Our target is the nitrite reductase small subunit NirD, from Alteromonadales.

Here is its sequence: MTTLAYADEQLSTATQSQRWVDICRQDQLIEDTGVAALLENGKQVAIFQLALKAQQIYAVSNFDPIGQANVLYRGIVGCVNSEPVVASPLFKQPFSLIDGRCVTDESISISVYPTRINDGKVQLLISD

And here is the starting design, a 94-residue minibinder: MKLTEEQLQEILDRVDEELEDEGYDLSDYDEDNVSISDEFENNSVPLLSIEISDDLFVDVWPARIIKGGKVKLEFFMTIRDENKHILKEVNLNQ

This is the structural model for those sequences.
């Protein structure tokens, strides 16, 4: 529990503090079906637990910048070339759950939130 | 999952209120213009859809929303055009 934790924390050290926030219990997630969370900072996040990725949990912005709506929690999850994606329910553009890029248009991306399980709870890493 | 008749009526009442507030004519929405789905537990299938006109539609979506560490089921109404562009979105539980 030493060196690897510091490597993970370098993401936002320049300008903002980051903290792990409790979102829900892991057993409240529904496999391959997204849930939405409204964060205290006003941002909406879509959270997915993917069966095909050994129940790994992913979190991205709920806002679809192509469709201009908070709808990504309703998206269909899957994989493109083994990369986990969510396809927008509006226009079907796939967004990477790893880095947030639109797979079919690299000029477009969405925010991605690191996730972890701590004592049975899903946590997201949030910037203030 | 299935909504009770009372729960469904409450949703429909809220849709009517929001459409009236937006100034839409509700005289044409009846069984012929409304579809209701028993499969709405899938986030990608609306609970109901209403055709207001050839180019204007209303959908009600289930949304599993995390509030206070708990997942709650709420319903959103969207007004969209025939090309699926969302013109308005309203949380029916607020």
């Amino acid at each position: 529990m030493t060196t690897l934790a510091y490597a993970d924390e370098q993401l936002s050290t320049a300008t903002q503090s980051q903290r792990w926030v409790d979102i829900c219990r892991q057993d409240q997630l529904i496999e391959d079906t997204g849930v939405a969370a409204l964060l205290e900072n006003g941002k909406q996040v879509a959270i997915f637990q993917l069966a095909l990725k050994a129940q790994q949990i992913y979190a991205v912005s709920n806002f679809d910048p192509i469709g201009q709506a908070n709808v990504l929690y309703r998206g269909i999850v899957g994989c493109v070339n083994s990369e986990p994606v969510v396809a927008s329910p509006l226009f079907k553009q796939p967004f990477s759950l790893i880095d947030g890029r639109c797979v079919t248009d690299e000029s477009i991306s969405i925010s991605v939130y690191p996730t972890r399980i701590n004592d049975g709870k899903v946590q997201l890493l949030i910037s203030d | 999952m299935k909504l009770t008749e009372e729960q469904l009526q409450e949703i429909l009442d809220r849709v009517d209120e929001e459409l009236e507030d937006e100034g839409y004519d509700l005289s044409d929405y009846d069984e012929d213009n409304v579809s209701i789905s028993d499969e709405f537990e899938n986030n990608s299938v609306p609970l109901l859809s209403i055709e207001i006109s050839d180019d204007l539609f209303v959908d009600v979506w289930p949304a599993r929303i995390i509030k206070g560490g708990k997942v709650k089921l709420e319903f959103f109404m969207t007004i969209r055009d025939e090309n699926k562009h969302i013109l308005k979105e309203v949380n029916l539980n607020q």

Every structure and outcome that follows is a computed prediction, untested by experiment.

Our first mutant swaps two binder loop residues, Asp55 to Gly and Lys84 to Gly. Asp55 has no lasting target contact, and Lys84 only grazes the target's Leu90 and Phe91. Following these swaps, the binder is predicted to bind about as strongly as before. Gly84 still brushes Leu90, and neither side chain seems to have mattered much. The starting design remains our baseline.

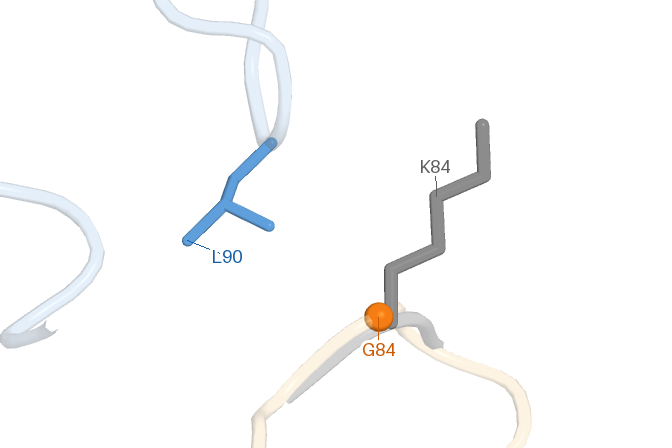
Lys84 to Gly beside Leu90, with the old side chain gray, the new one orange and target residues blue. Dashes in these pictures mark polar contacts in a single prediction; the text counts only contacts that most of the models share.

Next we take Lys70 to Pro and Val71 to Glu, in the binder's third strand. Lys70 skims the target's Gln28, while Val71 rests against it. What this pair produces in the prediction is far weaker binding, with no reliable pose. Proline may disrupt the strand, or glutamate may suit the contact poorly.

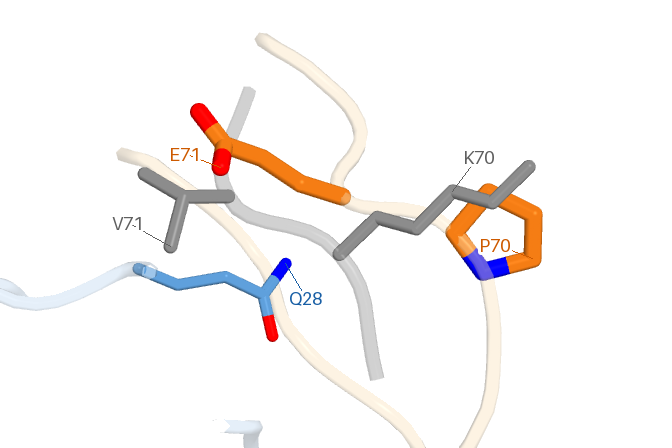
Lys70 to Pro and Val71 to Glu, near the target's Gln28.

Now Asn43 to Thr. This binder loop residue lies against the target's Thr33, Tyr73 and Arg74, and hydrogen-bonds to the backbone of Gly34 and Tyr73. In this mutant, predicted recognition of the target is poorer. No dependable complex emerges, so lost hydrogen bonds are only a possible explanation.

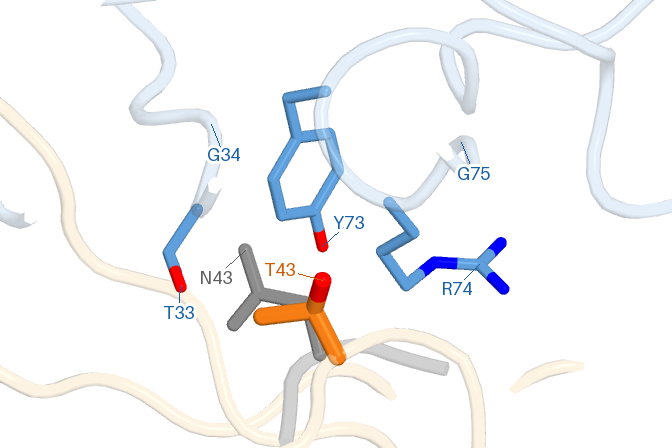
Asn43 to Thr, among the target's Thr33, Gly34, Tyr73 and Arg74.

In the binder's second strand, we try Arg64 to Gln with Ile66 to Leu. Arg64 touches the target's Ile30 and Val35, Ile66 nestles among Ile23, Cys24, Val35 and Ala37, and both pair backbone to backbone with Ala36. If these swaps were made, binding would probably be compromised. The pose becomes uncertain, perhaps because leucine branches differently and fits that nonpolar patch less well.

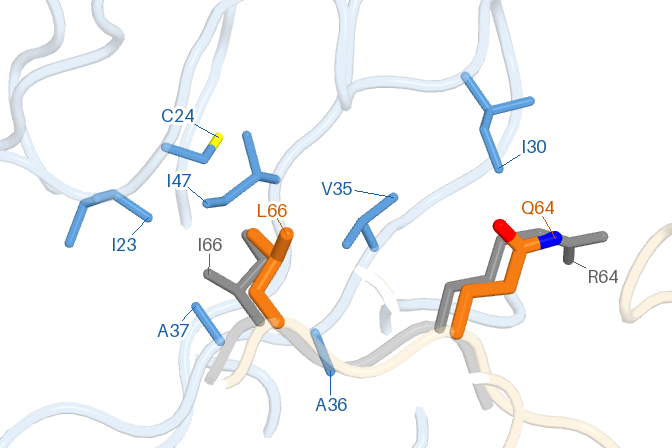
Arg64 to Gln and Ile66 to Leu, with target residues including Ile23, Ile30, Val35 and Ala36.

Arg64 to Gln returns, now with Val71 to Arg, at the binder position touching the target's Gln28. In their presence, modelled binding appears essentially unaffected. Gln64 loses Val35 but keeps Ile30 and Ala36, while Arg71 lies along Gln28 and Ile30 and hydrogen-bonds to Gln28's backbone. That casts suspicion on the earlier Leu66, although Arg71 could be compensating here.

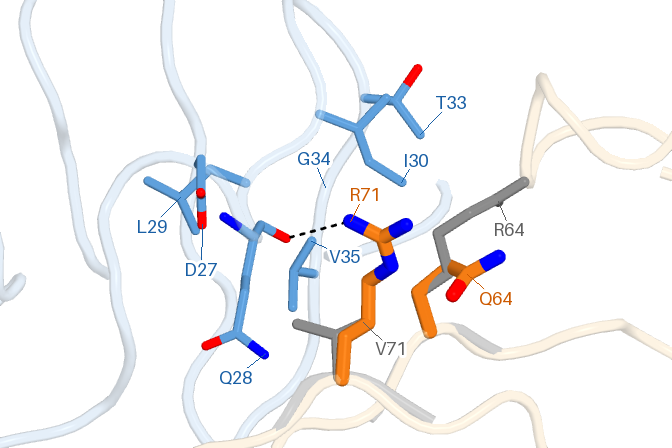
Arg64 to Gln and Val71 to Arg, near the target's Gln28, Ile30 and Val35.

Consider Lys84 to Val, back where the binder grazes the target's Leu90 and Phe91. Adding this swap should make binding little different. Val84 just reaches Leu90, and the binder's Val71 picks up the target's Cys24. Position 84 again looks peripheral.

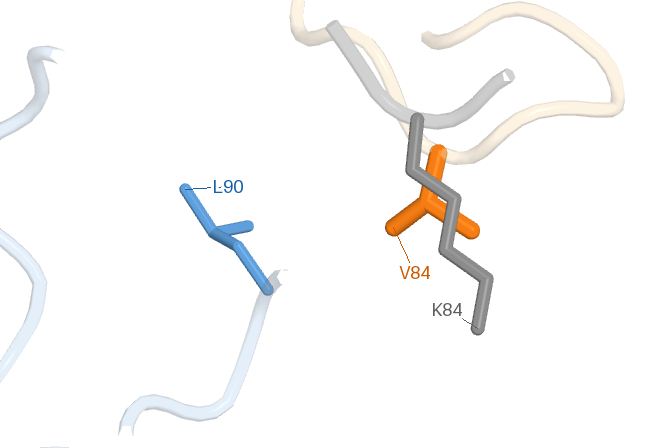
Lys84 to Val, beside the target's Leu90.

Then come Ile65 to Leu and Ile66 to Trp. Ile65 lightly touches the target's Ala36, and Ile66 occupies the patch around Ile23. Following these swaps, the binder is expected to bind far more weakly. It finds no convincing placement. Tryptophan is plausibly too bulky, though we cannot separate the two changes.

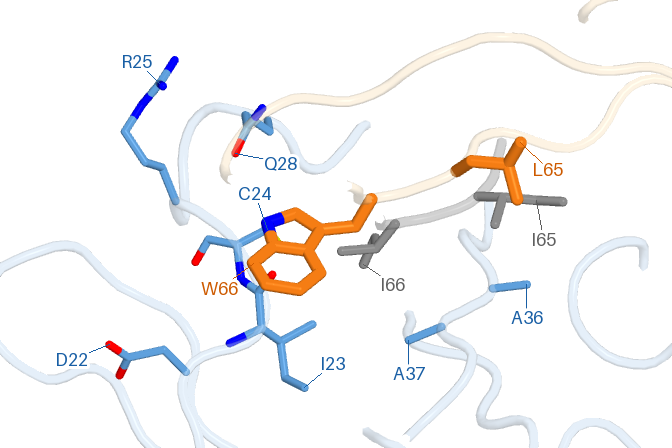
Ile65 to Leu and Ile66 to Trp, overlaid on the baseline pose near the target's Ile23, Cys24 and Ala36.

Here the binder's Val71, resting on the target's Gln28, goes to Asn alone. What this produces is weaker predicted binding, without a trustworthy pose. A short polar side chain may offer too little nonpolar surface there.

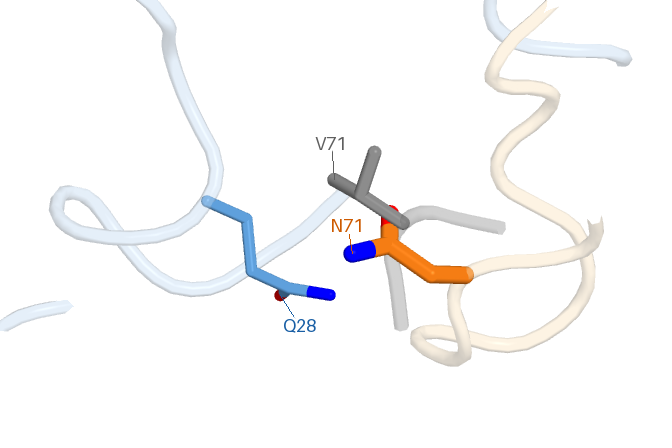
Val71 to Asn, beside the target's Gln28.

In the binder's fourth strand, we swap Glu89 to Tyr. The glutamate only brushes the target's Asn70. In this mutant, computed recognition is far poorer. The pose is unresolved, and so faint a contact does not explain the loss.

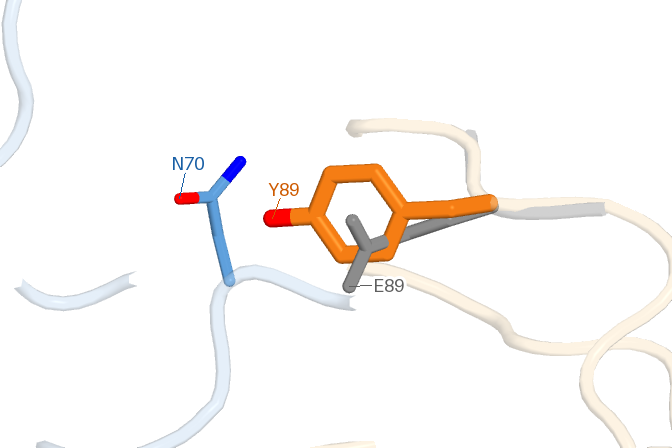
Glu89 to Tyr, overlaid on the baseline pose beside the target's Asn70.

Still working from the starting design, we take Thr78 to Tyr, at a third-strand position with no consistent target contact. If this swap were made, binding would probably be greatly improved. Tyr78 hydrogen-bonds to the backbone of the target's Asn70 and leans on the target's Val71. Elsewhere, binder Glu89 now hydrogen-bonds to Asn70 and binder Lys67 meets target Leu38, though binder Ile66 loses target Val35. The long aromatic side chain likely spans a gap that threonine cannot. This becomes the baseline.

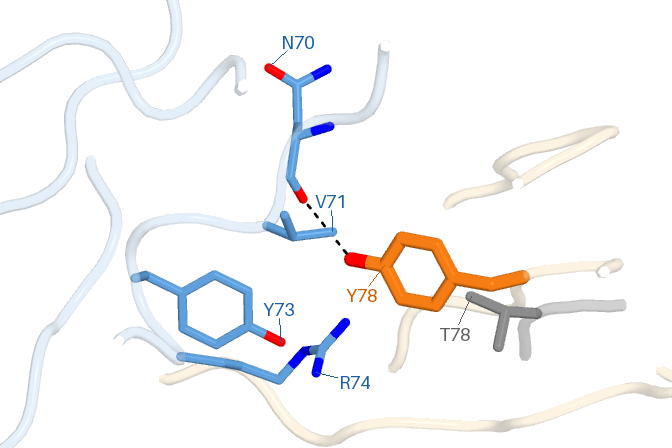
Thr78 to Tyr, with the target's Asn70, Val71, Tyr73 and Arg74.

Now the binder's Val71, still against the target's Gln28, goes to Met. In the presence of this swap, modelled binding appears enhanced. Met71 keeps that contact, and binder Ile65 gains one with target Ala37. A longer, flexible nonpolar chain may settle better here, which fits asparagine faring poorly and arginine, with its long stem, being tolerated in a pair. We carry Met71 forward.

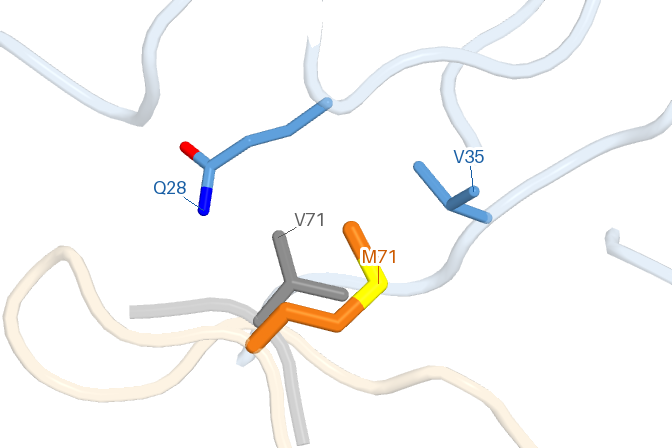
Val71 to Met, near the target's Gln28 and Val35.

Next are Asn43 to Val and, in the second strand, Trp61 to Tyr. In this baseline, both residues lean on the target's Arg74. Adding these swaps should make binding tighter. Val43 touches the target's Thr33, Tyr73 and Arg74, Tyr61 stays on Arg74, and binder Ile66 regains target Val35. Snugger packing is a plausible reason, but neither swap can take the credit alone. Both join the baseline.

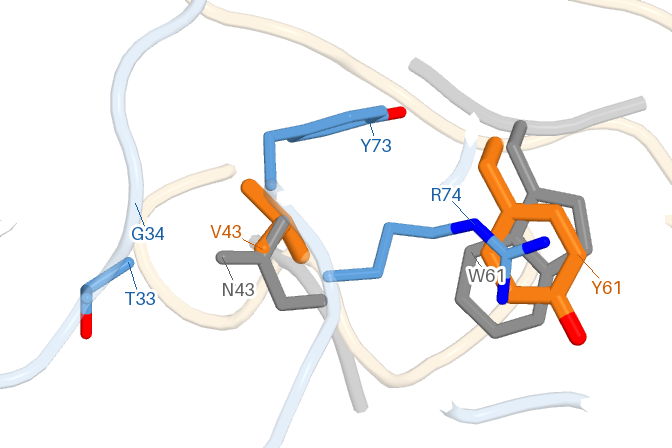
Asn43 to Val and Trp61 to Tyr, with the target's Thr33, Tyr73 and Arg74.

We then trim Ile86 to Val, where a binder loop sits on the target's Ala69 and Leu90. Following this swap, the binder is predicted to bind about as strongly as before. Valine keeps both contacts, so the extra carbon seems dispensable. The baseline retains isoleucine.

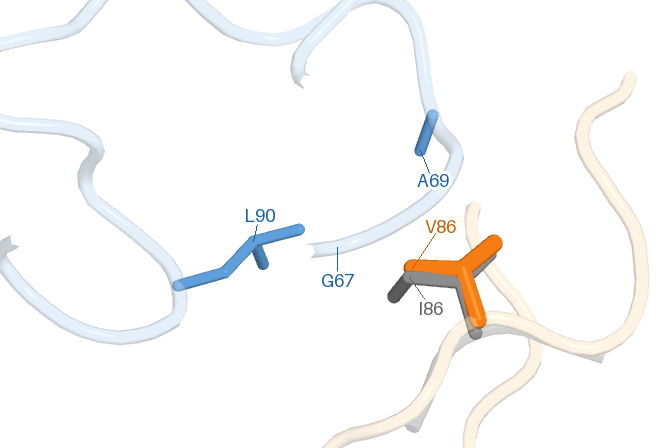
Ile86 to Val, near the target's Gly67, Ala69 and Leu90.

Now Ile65 to Phe, at a position currently resting on the target's Ala36. What this produces is essentially unaltered predicted binding. The ring keeps Ala36 and adds the target's Leu38 and Gln44, but binder Ile66 loses target Val35. Gains and losses may cancel, and we leave the swap behind.

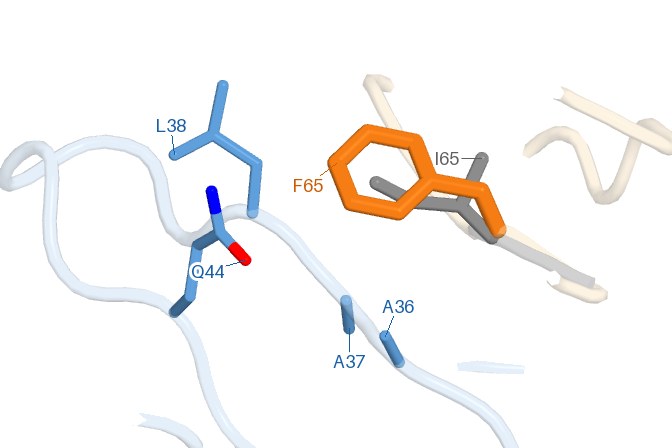
Ile65 to Phe, with the target's Ala36, Ala37, Leu38 and Gln44.

Another mutant pairs Arg14 to Tyr with Ser44 to Asn. Arg14, in the binder's first helix, has no regular target contact, while the loop residue Ser44 skims the target's Arg74 and Ile76. In this mutant, predicted recognition is much the same. Tyr14 stays uninvolved, and Asn44 hydrogen-bonds to Arg74's side chain and backbone. Such bonds may only replace those made with water. The baseline stands.

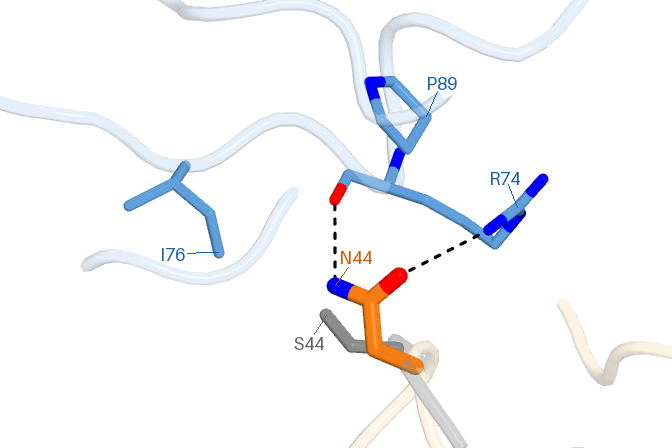
Ser44 to Asn, near the target's Arg74, Ile76 and Pro89.

We revisit Ile65 to Phe, over the target's Ala36, together with Ile66 to Val, in the patch around the target's Ile23. If these swaps were made, binding would probably be little changed. Phe65 again reaches Leu38 and Gln44. Val66 keeps Ile23, Ala37 and the backbone pairing but gives up Val35 and Cys24, the latter now touched by binder Met71. Valine branches like isoleucine, which may be enough. Neither swap is kept.

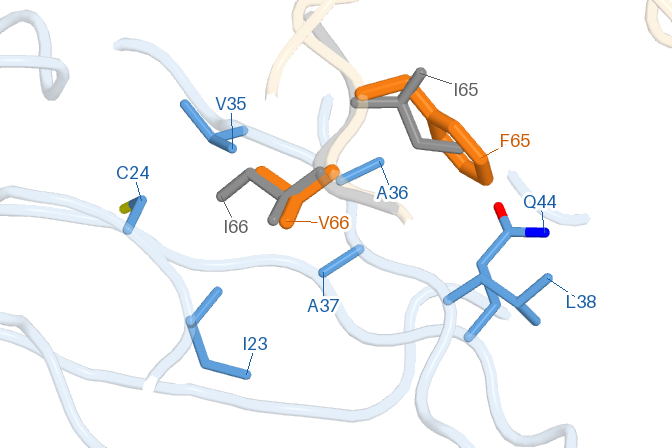
Ile65 to Phe and Ile66 to Val, with target residues including Ile23, Ala37, Leu38 and Gln44.

Back in the binder's first helix, Val15 goes to Ala. The valine makes no sustained target contact. With this swap present, computed binding appears unaffected. Alanine makes none either, which likely explains the result, and the baseline stays put.

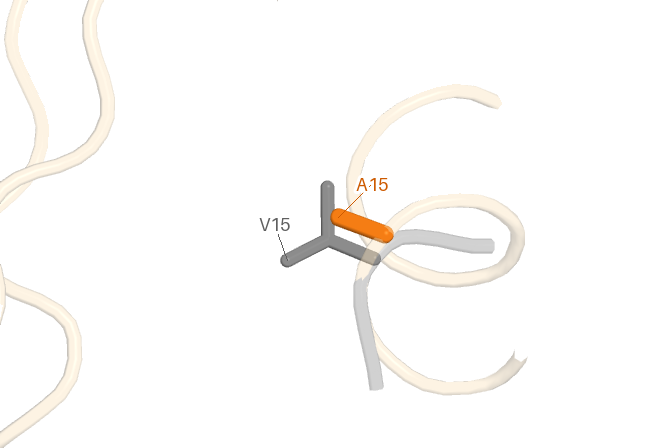
Val15 to Ala, with no target residue near enough to draw.

Now Tyr61 to Arg, where the binder's ring lies against the target's Arg74. Adding this swap should make binding far weaker. No credible pose remains. We have probably traded a favorable contact between a ring and a positive charge for repulsion between like charges, and Tyr61 stays.

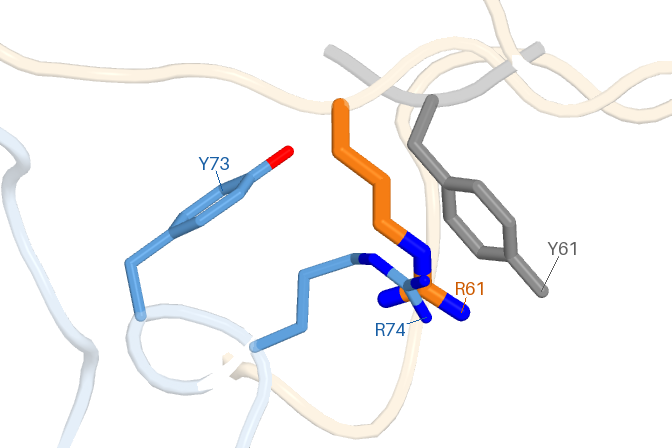
Tyr61 to Arg, overlaid on the baseline pose near the target's Tyr73 and Arg74.

Take Val43 to Gln with Ile65 to Phe. Val43 touches the target's Thr33, Tyr73 and Arg74, and Ile65 its Ala36. Following these swaps, the binder is expected to bind about as strongly as before. Gln43 keeps Tyr73 and exchanges its other contacts for a hydrogen bond to the backbone of target Gly34, while Phe65 again adds Leu38 and Gln44. It looks like an even trade, and we keep neither.

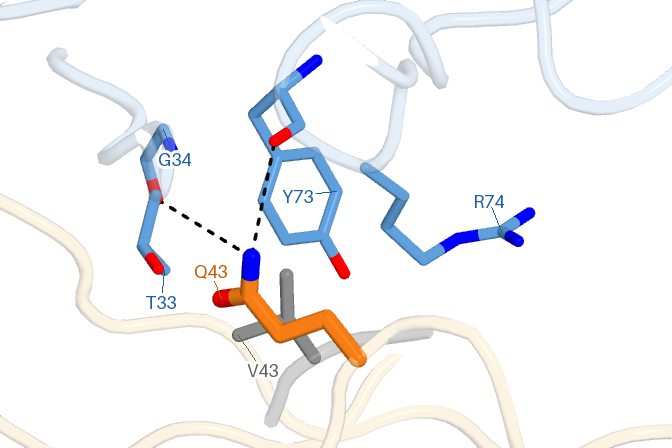
Val43 to Gln, among the target's Thr33, Gly34, Tyr73 and Arg74.

So our best design carries Asn43 to Val, Trp61 to Tyr, Val71 to Met and Thr78 to Tyr. It is predicted to bind far better than the start, with a confidently modelled interface.

Here is its sequence: MKLTEEQLQEILDRVDEELEDEGYDLSDYDEDNVSISDEFENVSVPLLSIEISDDLFVDVYPARIIKGGKMKLEFFMYIRDENKHILKEVNLNQ

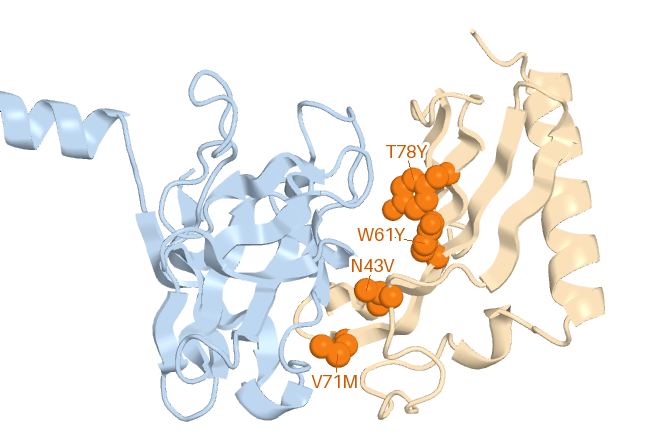
The whole final complex, with the target pale blue, the binder pale orange and the changed side chains as orange spheres.

What, then, does NirD want? The predictions favor a binder strand whose positions 64 and 66 pair with the target's backbone at Ala36 and Leu38, with isoleucine, or possibly valine, at 66. They favor tyrosine at 78, the largest gain, reaching the target's Asn70 and Val71, and methionine at 71 against the target's Gln28 and Val35. They also favor an aromatic ring at 61 on the target's Arg74, glutamate at 89 beside its Asn70, and a branched nonpolar residue at 86 on its Ala69 and Leu90. At 43, valine or glutamine serves, though each is seen only alongside another swap.

The predictions argue against arginine at 61, asparagine at 71, threonine at 43 and tyrosine at 89. Paired swaps also cast doubt on leucine or tryptophan at 66, and on proline at 70 with glutamate at 71. And extra contacts from positions 44 and 65 bring no predicted gain in binding.